# Mutating a nanobody against a DUF1934 protein

The surface this nanobody covers on its target, a DUF1934 domain-containing protein from Lactobacillaceae, consists mostly of β-strands and their neighbouring loops, where acidic side chains lie among aromatic and aliphatic ones.

Target: MAQRFEQPVTVQLQTNITQDGETEQFDFNLPGRLVVINGTVYLRYVETDDGVESPVTFKLNREDDVVLTRGGANDLRMHFLEGKAVTTNYRTPYGMMSVEVATAEVSARISEDLSTGRIAVDYQLLAGEQLIGDYQIRLQFTA

Starting nanobody: DVQLQASGGGSVQAGGSLRLSCVASQNIASFNKIGWYRQVPGSQRERVALIYLGKIKYAGSVEGRFTISRDNAKNSIYLQMNNLKPEDSAVYYCRASALFIYWGQGTQVTVSS

Structure prediction before any mutation:
């Protein structure tokens, strides 16, 4: 029988985006859910943009191995492996495009009682050798 | 290829209003960051307003006077500019991005005393 635990959480998310020498910081406070299936932790919440909802999932494989999936209009899967570059497909106005997710640092930590946790990711997106941008994710959740 | 066409500029007296429009050649819902910038000759482009995943930011000099909005059905981005000042005179550019950054060609706004 599969083991499943699920509880509501509050998600505090900060995203820093640097492109063309300009850095912008965005802060979100969102309801979410913490889901544990067979020992694997998933953090889920919904992004809303102009009334359009996109489900987001952080799969926490290990402290330094995190997968971000965003569904909806712009399907996206980014695999953050510390110190590695992982190729993925990204939806653009031209269709799907192959990009590399180069992760400088990734950290996922969860309290033993599952009441709090943090996810931090520093990564770059590249198309070939062209830098698209530098990104920082800082996420905290609390039950 | 993504094309952004900005329009709605013109000449107006101080205190007046203008509405800028930017029409995209492709589905604007595919961009996660859209905005307006402006530039005076000899200066760097200045961010005026942007939308990112429902969050809206304005330059301090325009907050309370300018409103950015979008209409996905019309593939359009708007900038409503109220209580215009001579300092707002510039070429205004729309910008959209997800992976890559795309710029419109700009539209001139001239505000006279």

Residues are numbered sequentially along each chain, not by an antibody scheme. All structures and binding outcomes here are computer predictions, not measurements. Each trial starts from the best design so far and is compared with it.

## Trial 1: K55Y

Binder K55, in CDR2, hydrogen-bonds to the backbone of target D27 and rests against target F28. K55Y is predicted to weaken binding. Tyrosine lies against target F26 and F28 but loses the hydrogen bond, which the extra ring contact apparently cannot replace.

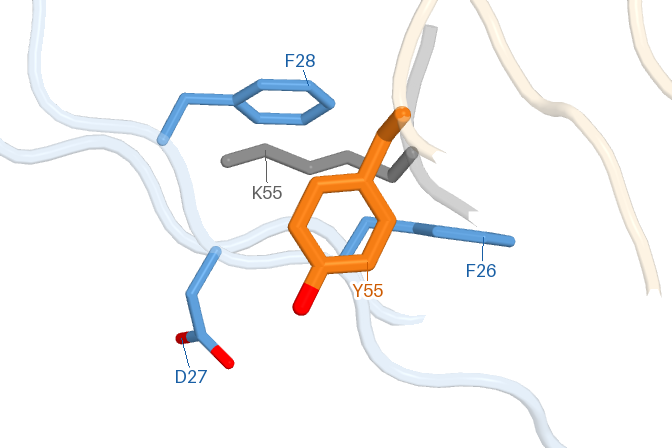
K55Y beside target F26, D27 and F28, with the old side chain gray, the new one orange and target residues blue. Throughout, dashed lines are the polar contacts of just the one model drawn; the text goes by what most predictions agree on, which may be fewer bonds.

## Trial 2: L53W

Binder L53, also in CDR2, sits against target F28 and D49. The L53W variant's computed affinity is much lower. Tryptophan contacts the target's R70 and N74 instead, and binder Y52 loses touch with F28. The ring is probably too bulky for leucine's place.

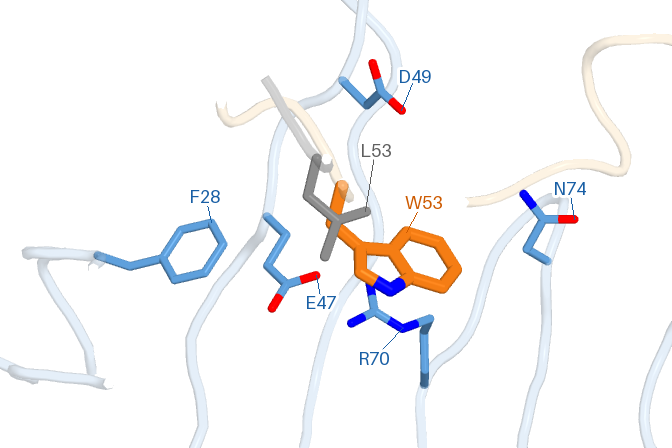
L53W with target F28, E47, D49, R70 and N74.

## Trial 3: S97Y

Binder S97, in CDR3, only grazes target Q19. With S97Y, the binder is expected to bind less avidly. Tyrosine hydrogen-bonds to target Q19 and Y135 and touches I132, but binder L99 loses its backbone hydrogen bond to Q19, and other contacts go too. The new interactions may cost more than they bring.

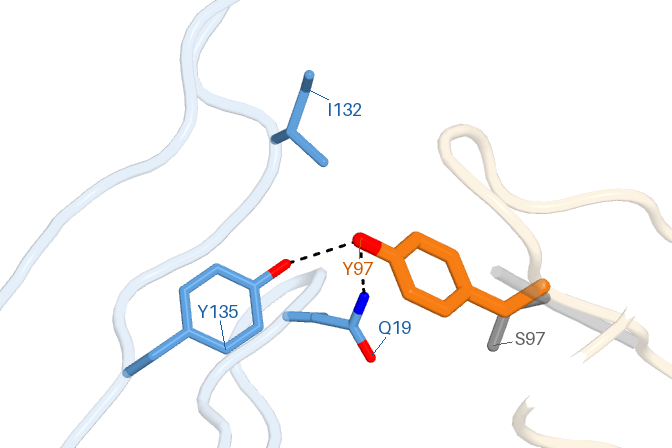
S97Y with target Q19, I132 and Y135.

## Trial 4: A29S

Binder A29, in CDR1, makes only glancing contact with target N74. All told, the A29S variant is predicted to bind about as before. Serine hardly reaches N74 either, so its hydroxyl seems to have little to do.

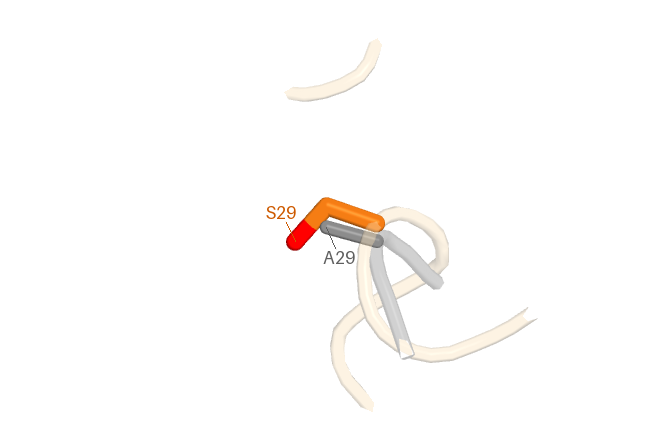
A29S, with no target residue near enough to draw.

## Trial 5: K33R

Binder K33, in CDR1, just brushes target E24. With K33R, the modelled hold on the target tightens. Arginine hydrogen-bonds to target Q19, while binder R95 gains a salt bridge to target E22 and the backbone of binder A29 bonds to target N74. Arginine keeps the positive charge, and its longer reach and broad hydrogen-bonding tip plausibly suit this polar patch. K33R is carried forward.

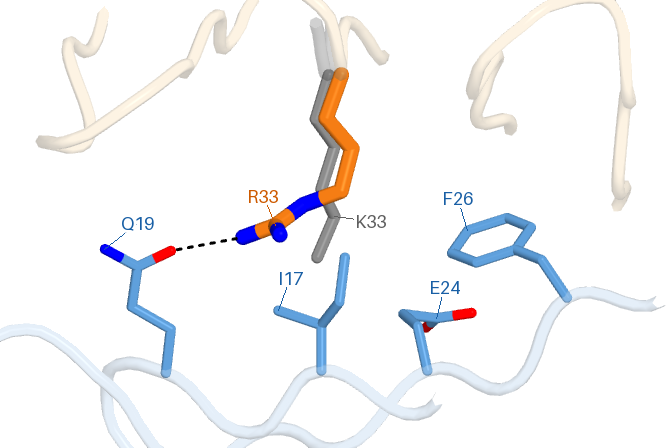
K33R with target I17, Q19, E24 and F26.

## Trial 6: Y52I

Binder Y52, in CDR2, spans a hydrophobic patch formed by target I17, F26 and F28. Predicted affinity after Y52I is sharply reduced. Isoleucine reaches only F26, and binder Y37 lets go of target E22. Being hydrophobic seems insufficient here without the breadth of a ring.

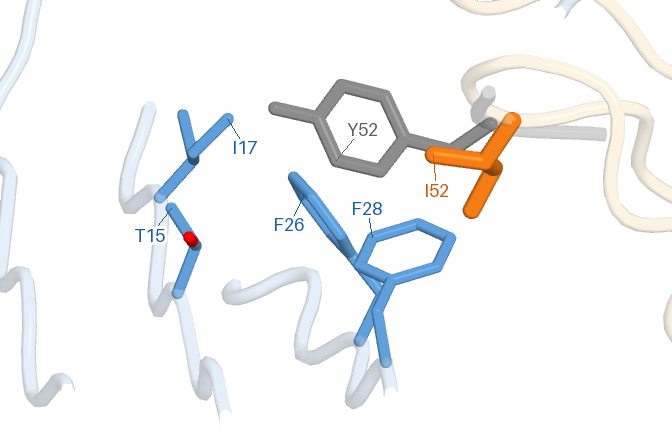
Y52I with target T15, I17, F26 and F28.

## Trial 7: Y52W and I101V

Binder Y52 covers that same patch, while binder I101, in CDR3, touches target Q19 and D20. Together, Y52W and I101V weaken predicted binding. Tryptophan keeps F26 and F28 but misses I17, and the shorter valine keeps only Q19. Either loss could matter, and this trial cannot separate them.

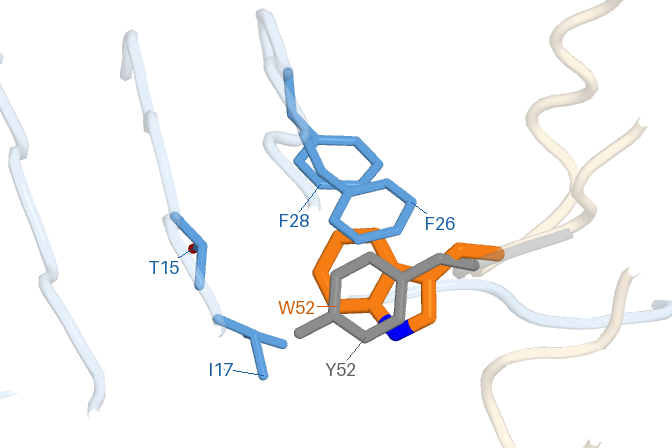
Y52W with target T15, I17, F26 and F28.

## Trial 8: K55D and A98L

Binder K55 contacts target F28 and the D27 backbone, whereas binder A98, in CDR3, has no lasting contact. The double variant's computed affinity is about the same. Aspartate preserves both of lysine's contacts, and leucine settles against target N74, Y90, T92 and P93, but binder Y37 loses target E22. Gains and losses may cancel, and neither mutation is kept.

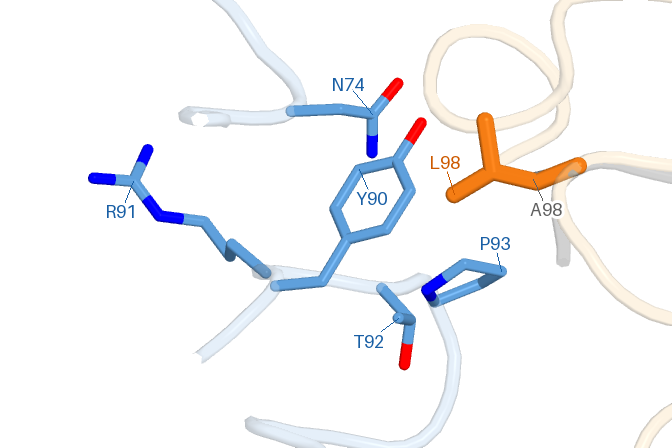
A98L with target N74, Y90, R91, T92 and P93.

## Trial 9: L53G

Binder L53 still rests on target F28 and D49. With L53G, the binder is expected to bind less avidly. Glycine scarcely touches either, and binder L99 loses contact with target M97 and V99. Removing the side chain likely leaves a gap and makes CDR2 more flexible.

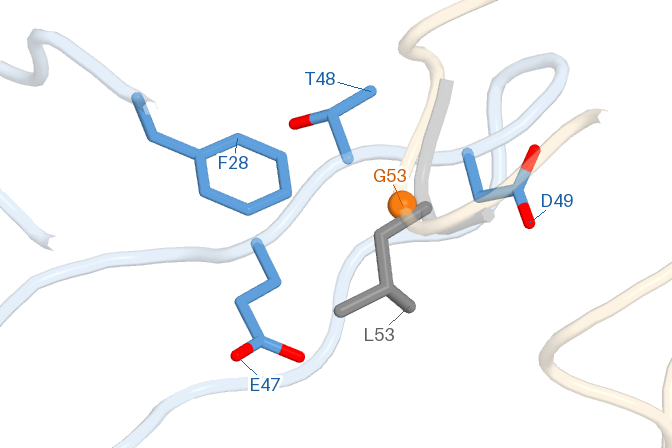
L53G with target F28, E47, T48 and D49.

## Trial 10: S30L and G54D

Binder S30, in CDR1, now only skims target N74, and the backbone of binder G54, in CDR2, hydrogen-bonds to target D49. All told, the variant with S30L and G54D is predicted to bind more strongly.

Leucine meets target P93, as does binder F31, while D54 forms a backbone-to-backbone hydrogen bond with target T48. Covering the nonpolar proline and pairing the backbones could both help, so neither mutation earns sole credit. Both are carried forward.

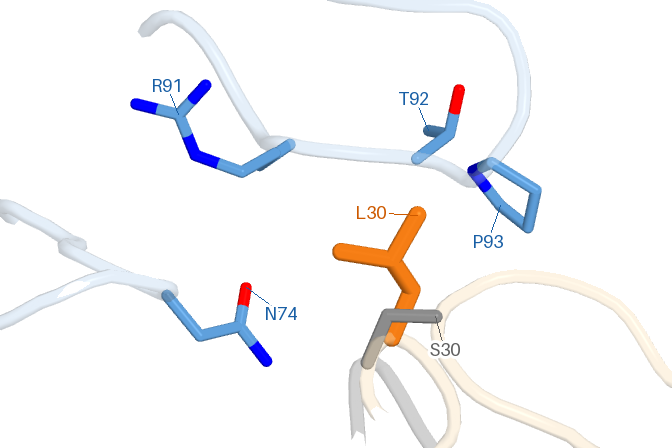
S30L with target N74, R91, T92 and P93.

## Trial 11: Y52T and K55L

Binder Y52 covers target I17, F26 and F28, and binder K55 contacts F28 and the D27 backbone. With Y52T and K55L, the modelled hold loosens greatly. Threonine retains only F26, and leucine touches F26 and F28 but cannot make lysine's hydrogen bond. These losses echo Y52I and K55Y, so both mutations may contribute.

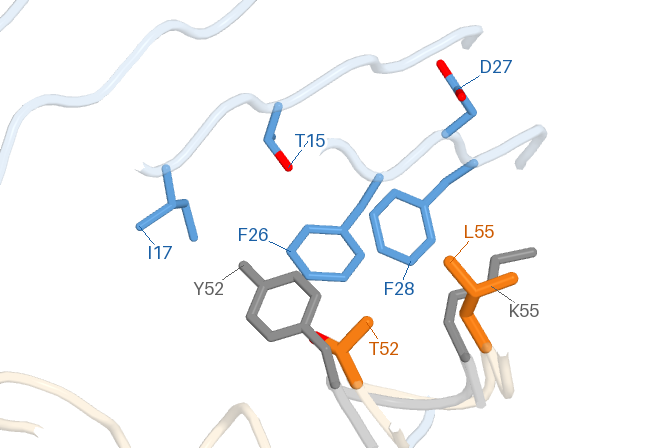
Y52T and K55L with target T15, I17, F26, D27 and F28.

## Trial 12: F100Y

Binder F100, in CDR3, lies against target M97 and I132. Predicted affinity after F100Y is essentially unchanged. Tyrosine keeps both contacts, suggesting that the shared ring does the work and the hydroxyl is merely tolerated. F100 stays.

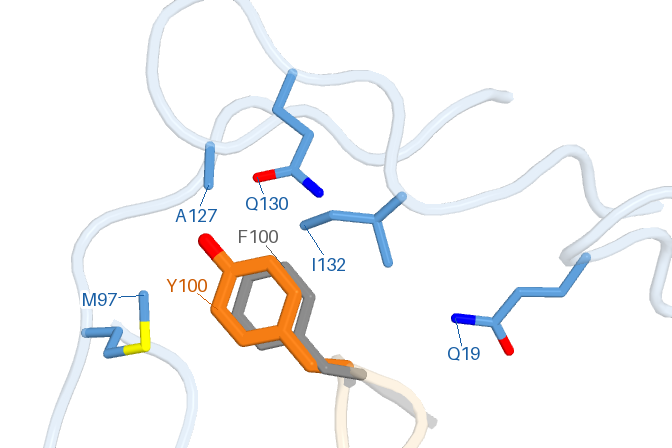
F100Y with target Q19, M97, A127, Q130 and I132.

## Trial 13: L53M and L99A

Binder L53 now touches target F28, E47 and D49. Binder L99, in CDR3, nestles among target Y90, T92, V99 and I132, its backbone bonded to Q19. Together, L53M and L99A greatly weaken predicted binding.

Methionine loses D49, and binder D54 loses its bond to target T48. Alanine keeps the Q19 bond but no longer reaches T92 or V99. Poorer filling at either site could explain the drop.

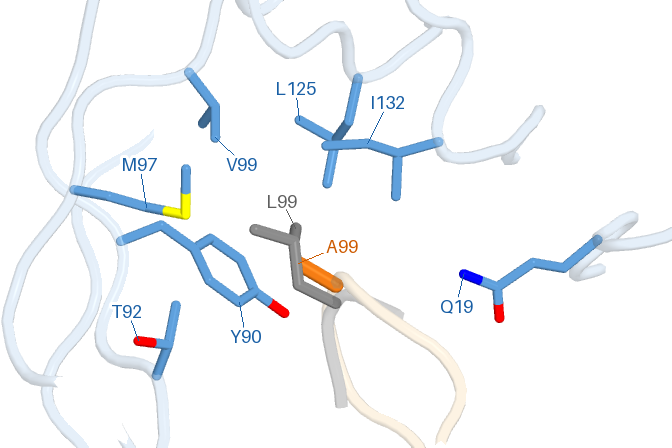
L99A with target Q19, Y90, T92, M97, V99, L125 and I132.

## Trial 14: L53N

Binder L53 sits between target F28 and the acidic E47 and D49. The L53N variant's computed affinity is much lower. Asparagine keeps F28 and hydrogen-bonds to E47, but binder D54 trades its bond to target T48 for one to the D50 backbone and comes close to the like-charged D49. Leucine's shape may help hold this loop clear of that repulsion.

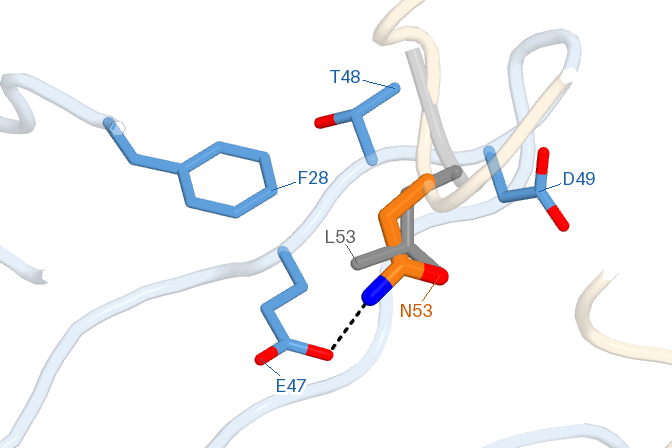
L53N with target F28, E47, T48 and D49.

## Trial 15: A29S

Binder A29, now beside L30, only grazes target N74. With A29S, the binder is expected to bind much as before. A hydrogen bond to N74 appears, but it comes from the backbone and does not use serine's hydroxyl. A29 stays.

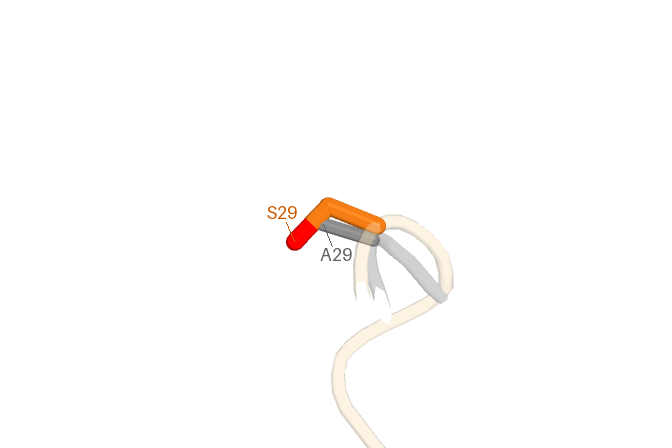
A29S, with no target residue close enough to show.

## The best design

The best design overall carries S30L, K33R and G54D. It is predicted to bind better than the starting nanobody, and its modelled interface is moderately confident.

Final nanobody: DVQLQASGGGSVQAGGSLRLSCVASQNIALFNRIGWYRQVPGSQRERVALIYLDKIKYAGSVEGRFTISRDNAKNSIYLQMNNLKPEDSAVYYCRASALFIYWGQGTQVTVSS

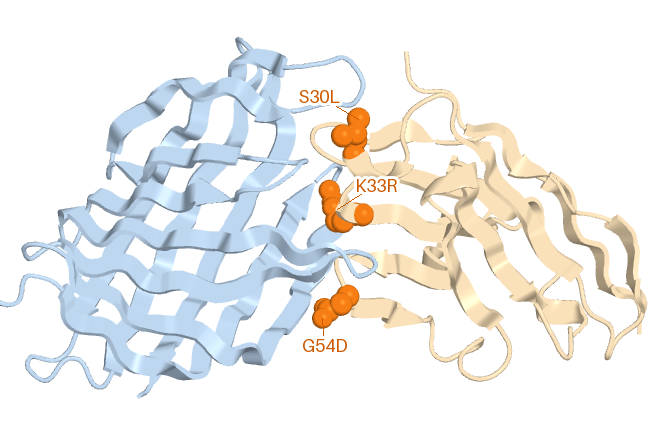
The final complex, with the target pale blue, the binder pale orange and the side chains that differ from the start as orange spheres.

## What this target wants from a binder

The predictions favor a close fit between CDR2 and the target's I17, F26 and F28. Tyrosine at binder position 52 spans that patch, and leucine at 53 fares better than the larger, smaller and polar replacements tried. Position 55 appears to want a side chain that hydrogen-bonds to the backbone of target D27.

In CDR3, the models favor keeping leucine at 99 against target Y90, V99 and I132, though it is never mutated alone, and accept phenylalanine or tyrosine at 100. They prefer arginine to lysine at 33, where it reaches target Q19 and, in the final model, E24. Binder R47, R70 and R95, all untested, pair with other parts of the same acidic surface, spanning target E22, E24, D49 and D50. Leucine at 30 and aspartate at 54 are favored as a pair.

The predictions argue against shrinking binder position 52, putting a bulky ring at 53, 55 or 97, and gaining new contacts at the expense of existing backbone hydrogen bonds.